A minibinder for the Prp protease, one candidate at a time

The starting design is a 76-residue minibinder that lays two helices against a helical surface of its target, the ribosomal processing cysteine protease Prp from Phascolarctobacterium. Every structure and binding effect described here is computed, not measured.

Target sequence: MVSVDLFRNRQGMITGYKVSGHAGYSEEGSDIVCSAVSALTQAPLLGLEKHLKLNPSYVVNQEDGIFEVALNSAPTDLTEAILQTMIYGVESIARQCPQYVRIQEHRR

Starting design: GKEQVRRIFSETFDEIEEEGPSDAEEKEVMYRTLLEALGMVAREAFGLPEEEVEELLEEFEARARAQIEEARRREQ

Folding the sequences together gives this model.
Amino acid sequence: MVSVDLFRNRQGMITGYKVSGHAGYSEEGSDIVCSAVSALTQAPLLGLEKHLKLNPSYVVNQEDGIFEVALNSAPTDLTEAILQTMIYGVESIARQCPQYVRIQEHRR
Amino acid sequence: GKEQVRRIFSETFDEIEEEGPSDAEEKEVMYRTLLEALGMVAREAFGLPEEEVEELLEEFEARARAQIEEARRREQ
Repeated sequence: MVSVDLFRNRQGMITGYKVSGHAGYSEEGSDIVCSAVSALTQAPLLGLEKHLKLNPSYVVNQEDGIFEVALNSAPTDLTEAILQTMIYGVESIARQCPQYVRIQEHRR
Repeated sequence: GKEQVRRIFSETFDEIEEEGPSDAEEKEVMYRTLLEALGMVAREAFGLPEEEVEELLEEFEARARAQIEEARRREQ
């Protein structure tokens, strides 16, 4: 099971996200799903860094299967657009493979 | 395979068209991000040959351009 946790501020804008979990190495279908979610959750860093010239922070813990990203600046309509794009892609995967992918929202 | 990648990204494009922002600049950054992700998913996750990756990219680049042009037209 791969979980994508979204963190939103009081205005409802995304301030960060966490990807956790992994497919069992014995399940072929889950390996492909994990790789697709990993790519979809890494692509926003390119948008934030290269296109918006921002410096988001991220943490990688391969042992625990954790990838976490946080904006270091106030969210804008453009950061929200990039991050919402990720959400749409992950939701498409979750609809097709609900036993492998879960997305959850949190207010902070 | 190629059809799974197409389905994921077609559904994602549908969501942006139906529920995404109307602003052309926001749509442009969303579509650029999606095209980056498409390349990564097709190559890294699904291991598609470059010919198939380029076909997918060309298909979705054309779709993105049409949507961005439409959004710009509405702003004028």

The binder's first helix runs along the target from Tyr88 to Gln96, with binder Glu11 making polar contacts to target Ser92 and Arg95. The second helix starts near target Asp77 and Leu78, crosses Ala81 and Thr85, and ends with binder Phe46 against target Ile32. Each candidate carries one or more replacements in the binder and is compared with the parent, the best design up to that point.

1. Problem: Thr12, in the binder's first helix, rests against the target's Tyr88 and Gly89. What does Thr12Ile do? Solution: Computed binding is about the same, and the parent stays. Isoleucine keeps both neighbors, which suggests that the threonine hydroxyl is dispensable. Binder Glu11 loses its salt bridge and Arg7 and Ile8 lose contacts, with no evident net cost.

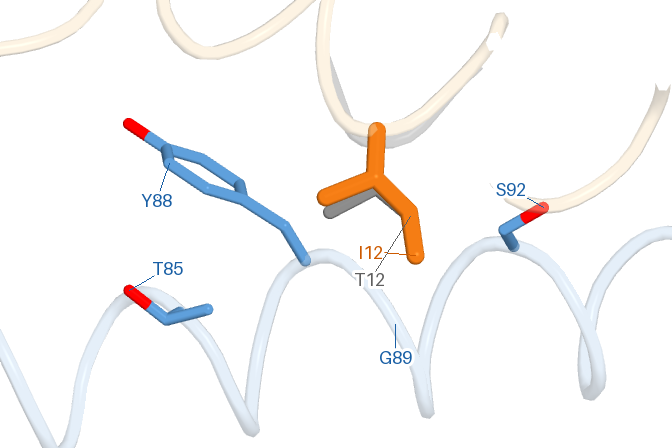
Thr12Ile is shown with the old side chain in gray, the new one in orange, and target Thr85, Tyr88, Gly89 and Ser92 in blue. Each close-up shows one of several predicted models, with close polar atoms joined by dashes; only those that persist from model to model count as bonds in the text.

2. Problem: Leu34, in the binder's second helix, touches the target's Thr85. How does Leu34His fare? Solution: It is a predicted loss and is set aside. The model cannot place this candidate reliably, so its contacts are unknown. A rigid, polar ring may be awkward in this space.

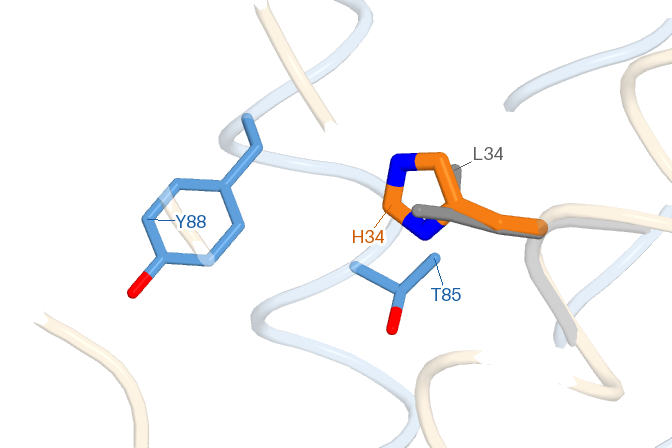
Leu34His is shown beside target Thr85 and Tyr88.

3. Problem: Binder Arg7, in the first helix, lies against target Gln96, and binder Met30, in the second, against target Ala81. What follows from Arg7Ser together with Met30Trp? Solution: Computed binding goes down sharply, and the parent is kept. No trustworthy pose emerges. Tryptophan could crowd the target helix, but its effect cannot be separated from that of shortening the arginine.

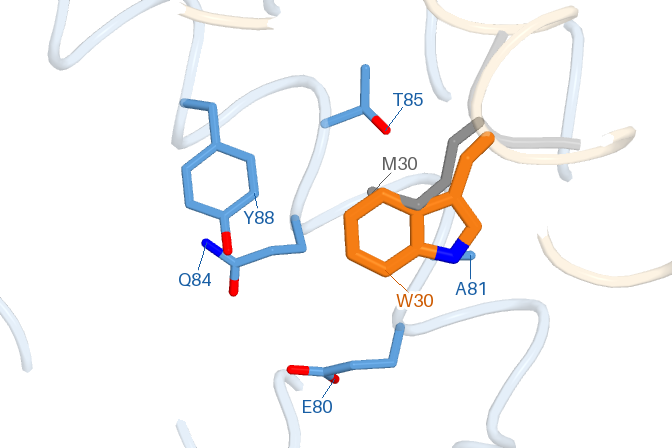
Met30Trp is shown with target Glu80, Ala81, Gln84, Thr85 and Tyr88.

4. Problem: Binder Met30 touches target Ala81, while Ala37, farther along the same binder helix, only grazes target Leu40 and Ala43. What is the effect of Met30Ala with Ala37Arg? Solution: The predicted effect is negative, and neither is kept. The binding geometry is uncertain. Alanine may leave a gap, arginine may bring a bulky charge to a nonpolar patch, or both.

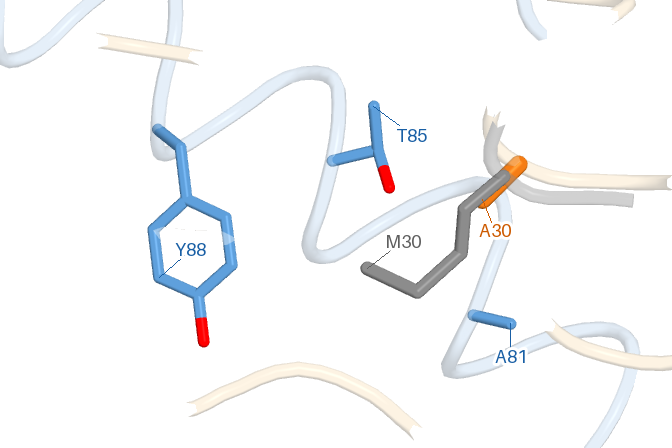
Met30Ala is shown near target Ala81, Thr85 and Tyr88.

5. Problem: Glu26, early in the binder's second helix, contacts target Asp77 and Leu78, with its negative charge close to that of the aspartate. How does Glu26Asn compare? Solution: It is inferior by the score and is dropped. There is no dependable pose to explain why, but removing the like charge is evidently not enough in itself.

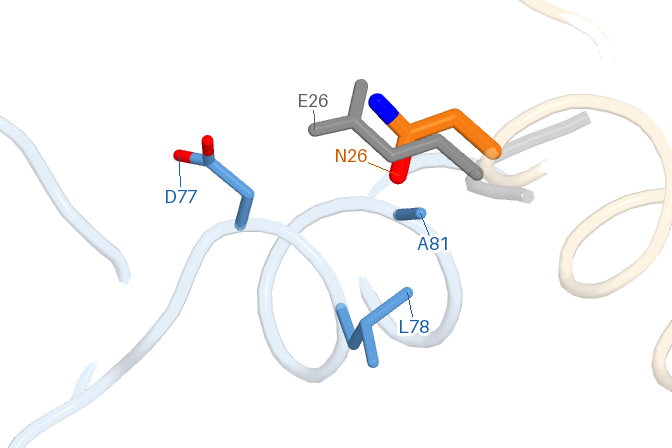
Glu26Asn is shown with target Asp77, Leu78 and Ala81.

6. Problem: Binder Met30 sits against target Ala81. What happens with Met30Gln, a side chain of similar length? Solution: The replacement is predicted to destabilize the complex, so methionine stays. The new contacts cannot be assigned with confidence. A polar amide is plausibly a poorer partner for the alanine's methyl group.

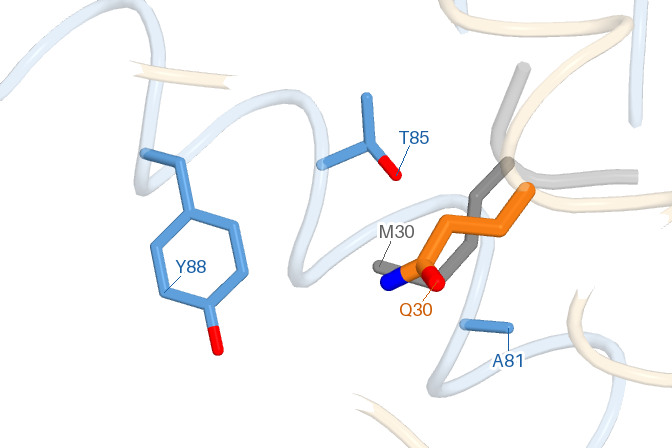
Met30Gln is shown beside target Ala81, Thr85 and Tyr88.

7. Problem: Met30Ile puts a different nonpolar side chain where the binder meets target Ala81. Which way does computed binding move? Solution: It goes down, and the parent is unchanged. Again the pose is unresolved. Isoleucine is shorter and branches near the backbone, so reach and flexibility may matter as well as nonpolar character.

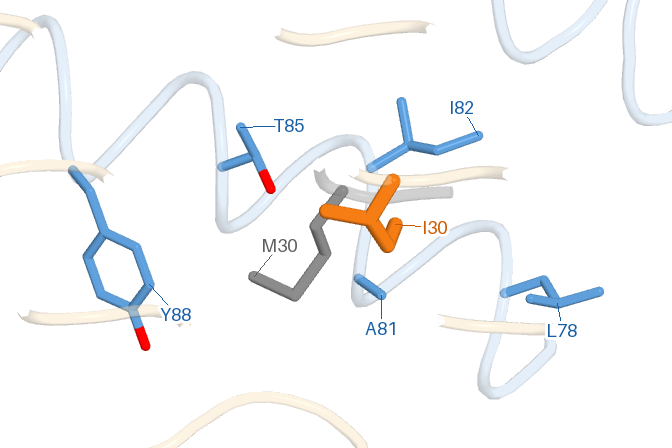
Met30Ile is shown among target Leu78, Ala81, Ile82, Thr85 and Tyr88.

8. Problem: Binder Glu26 lies against the target's acidic Asp77 and nonpolar Leu78. What does Glu26Leu bring? Solution: It brings a large predicted gain, and this candidate becomes the parent. Leucine touches the same target residues. Elsewhere, binder Ile8 gains a backbone hydrogen bond to target Ser92, and binder Met30 and Thr33 reach target Gln84 and Thr85, respectively. Leucine probably relieves the charge repulsion while supplying a nonpolar surface that asparagine lacks.

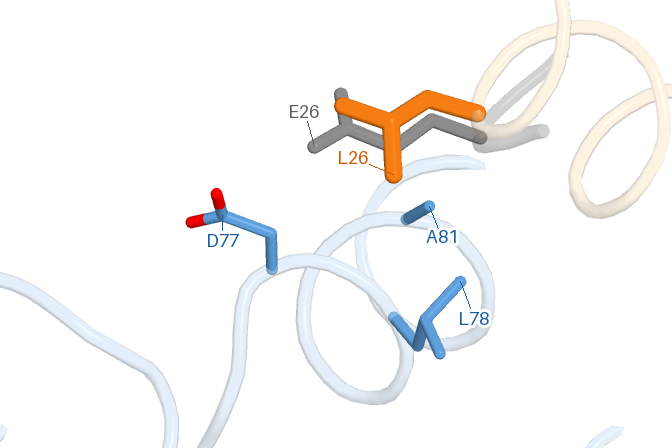
Glu26Leu is shown with target Asp77, Leu78 and Ala81.

9. Problem: In this parent, binder Met30 nestles among target Ala81, Gln84 and Tyr88. How does Met30His fare? Solution: It is far inferior by the score and is not kept. Histidine retains target Ala81 and Gln84 and hydrogen-bonds to Thr85, but leaves Tyr88. Binder Glu15 gains a salt bridge to target Arg95, while the backbone hydrogen bond of binder Ile8 disappears, as do contacts from binder Leu26 and Val41. The new polar bonds apparently cannot make up for methionine's pliable, nonpolar fit.

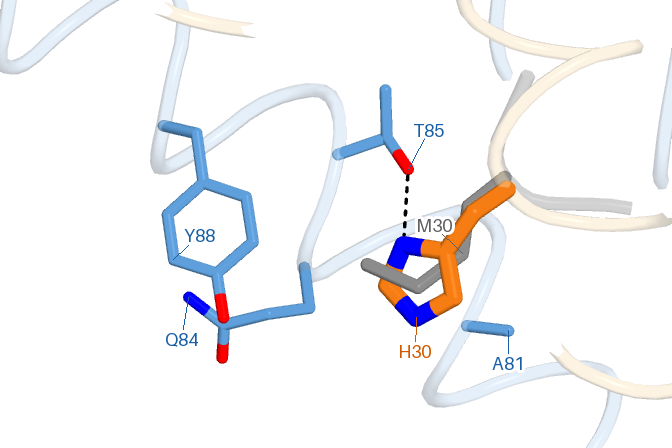
Met30His is shown among target Ala81, Gln84, Thr85 and Tyr88.

10. Problem: Binder Glu15, in the first helix, leans on target Tyr88, and binder Leu26 on target Asp77 and Leu78. What comes of Glu15Asp with Leu26Arg? Solution: Computed binding goes up greatly, and both are carried forward. Asp15 keeps the tyrosine contact and forms a salt bridge with target Arg95, while Arg26 lies against target Asp77 and Ala81. Binder Val29, Glu36 and Ala37 also gain contacts with target His51, Leu46 and Leu40, respectively. Better charge matching is a likely reason, although Arg26 shows no salt bridge and neither replacement can be credited alone.

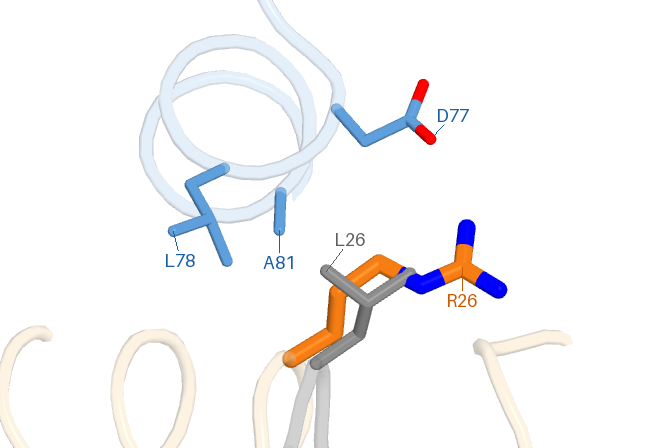
Leu26Arg is shown beside target Asp77, Leu78 and Ala81.

11. Problem: Binder Leu34 still meets target Thr85. What is the effect of Leu34Ser? Solution: The predicted effect is positive, and serine joins the parent. It hardly reaches the threonine, but binder Glu11 and Val41 settle against target Ser92 and Leu40, while contacts with target Gly89 and His51 lapse. A small residue may let the helices seat better than leucine or histidine does, though the contacts do not establish this.

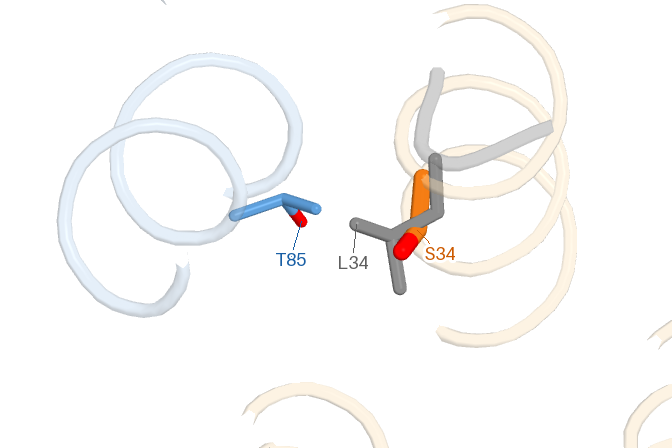
Leu34Ser is shown next to target Thr85.

12. Problem: Phe46, at the end of the binder's second helix, covers target Ile32. What does Phe46Val do? Solution: It is predicted to destabilize the complex severely, so phenylalanine stays. Valine only brushes the isoleucine, and the distant binder residues Glu25, Arg26 and Met30 lose contacts too. The large ring may anchor this end and steady the whole helix.

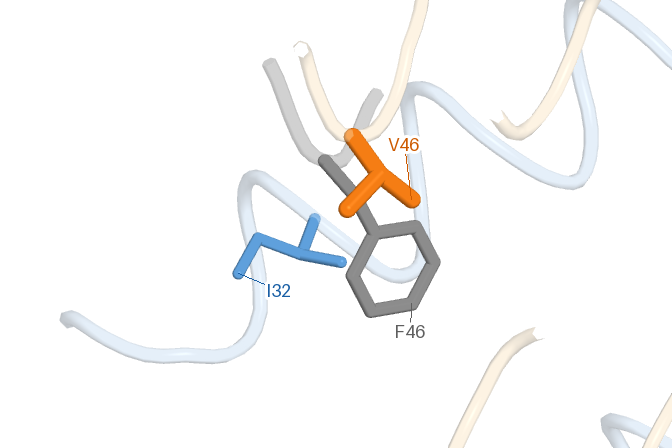
Phe46Val is shown next to target Ile32.

13. Problem: Binder Glu11 touches and hydrogen-bonds to target Ser92 and forms a salt bridge with target Arg95. How does Glu11Met compare? Solution: The result is a predicted loss, and the parent stands. Methionine contacts target Ser92 and Gln96 but makes neither polar bond. Binder Thr12 picks up a hydrogen bond to the serine, which seems insufficient to replace the carboxylate's interactions.

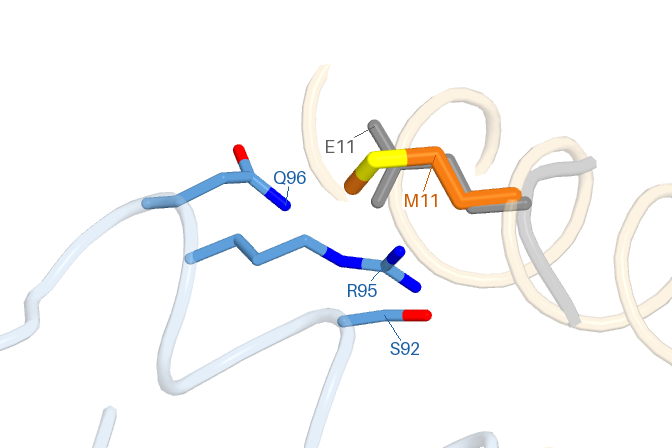
Glu11Met is shown with target Ser92, Arg95 and Gln96.

14. Problem: Binder Asp15 touches target Tyr88 and pairs with target Arg95, close to the like charge of target Glu91. Binder Arg32, in the second helix, skims target His51. What follows from Asp15Phe with Arg32Met? Solution: Computed binding goes down, and both are discarded. Phe15 lies against target Tyr88 and Arg95, and Met32 against target His51. Losing the salt bridge may outweigh the added packing, but the two replacements are not tested apart.

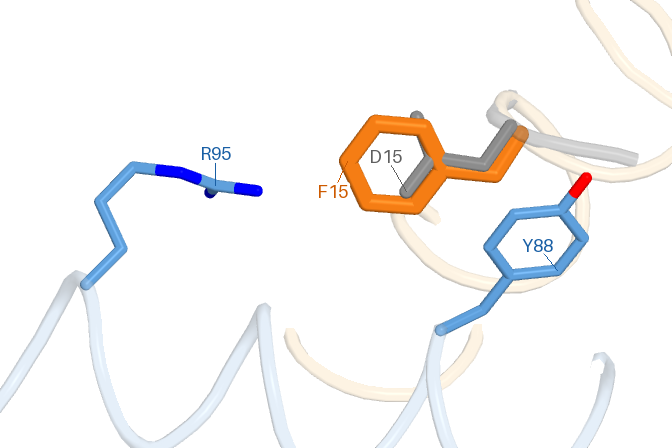
Asp15Phe is shown beside target Tyr88 and Arg95.

15. Problem: Binder Thr12 now rests against target Tyr88. What happens when Thr12Val exchanges its hydroxyl for a methyl group? Solution: The predicted effect is neutral, and threonine is retained. Valine makes the same contact. Taken with the isoleucine result, this suggests that a compact, branched side chain serves here whether or not it is polar.

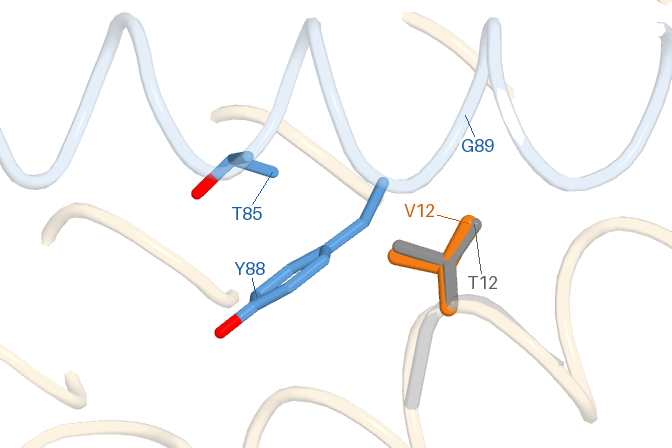
Thr12Val is shown with target Thr85, Tyr88 and Gly89.

16. Problem: Binder Phe9, in the first helix, reaches target Leu40, and binder Ala45, in the second, fits against target Ser35 and Ala36. How does Phe9Leu with Ala45Met fare? Solution: The pair gives a large predicted loss and is left behind. Leu9 has no lasting contact with the target, although binder Leu38 now meets target Leu40. Met45 keeps only the serine contact, and binder Val29, Glu36 and Met40 lose contacts. Leucine may be too short, methionine too bulky, or both.

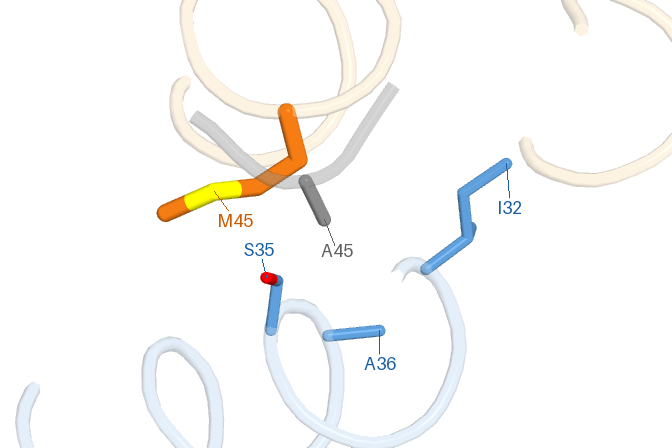
Ala45Met is shown near target Ile32, Ser35 and Ala36.

17. Problem: The ring of binder Phe46 lies on target Ile32. What is the effect of Phe46Leu? Solution: The candidate is far inferior by the score, and the parent remains. Leucine makes only glancing contact with the isoleucine, and binder Thr12, Val29 and Val41 lose touch with target Tyr88, Leu78 and Leu40, respectively. As with valine, being nonpolar seems insufficient without the ring's reach and broad face.

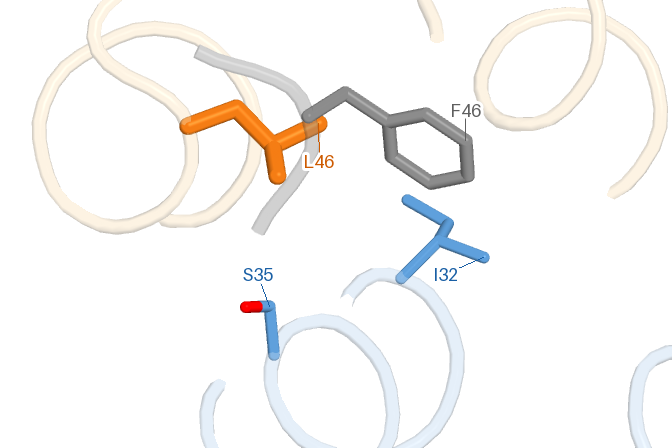
Phe46Leu is shown with target Ile32 and Ser35.

The best design overall is candidate 11, which is far superior to the start by the score and has a confidently predicted interface. It differs from the starting design by Glu15Asp, Glu26Arg and Leu34Ser.

Final design: GKEQVRRIFSETFDDIEEEGPSDAERKEVMYRTSLEALGMVAREAFGLPEEEVEELLEEFEARARAQIEEARRREQ

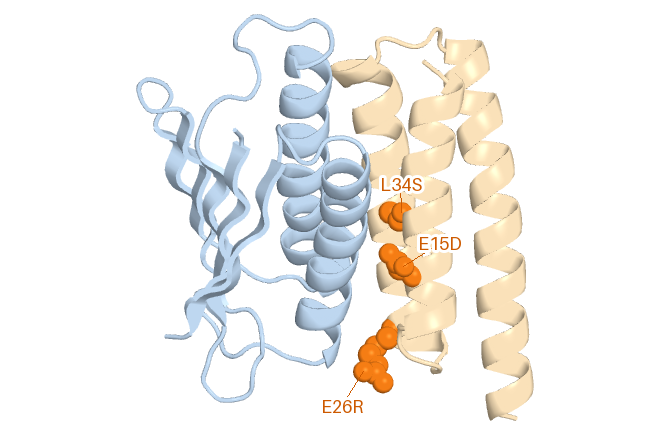
The whole final complex is shown with the target in pale blue, the binder in pale orange, and the side chains that differ from the start as orange spheres.

Against this target, the predictions favor a second binder helix with well-fitted nonpolar anchors. Flexible Met30 lies among target Ala81, Gln84, Thr85 and Tyr88, and aromatic Phe46 covers target Ile32. Between them, binder Met40, Val41 and Ala45 line the target helix from Ser35 to Ala43, joined by Phe9 from the binder's first helix. At binder position 34, small serine is preferred to leucine.

Around these contacts, the predictions favor matched charges. Acidic residues at binder positions 11 and 15 pair with target Arg95. Binder position 26, facing target Asp77, does well with leucine, and the design does better still with arginine there alongside Asp15. Binder position 12 is tolerant, accepting threonine, valine or isoleucine.

The predictions argue against glutamate or asparagine at binder position 26, histidine at 34, methionine at 11, smaller aliphatic residues at 46, and glutamine, isoleucine or histidine at 30. Replacements that lose only as part of a pair, including the bulky ones at binder positions 30, 37 and 45, call for caution, but their individual effects remain unknown.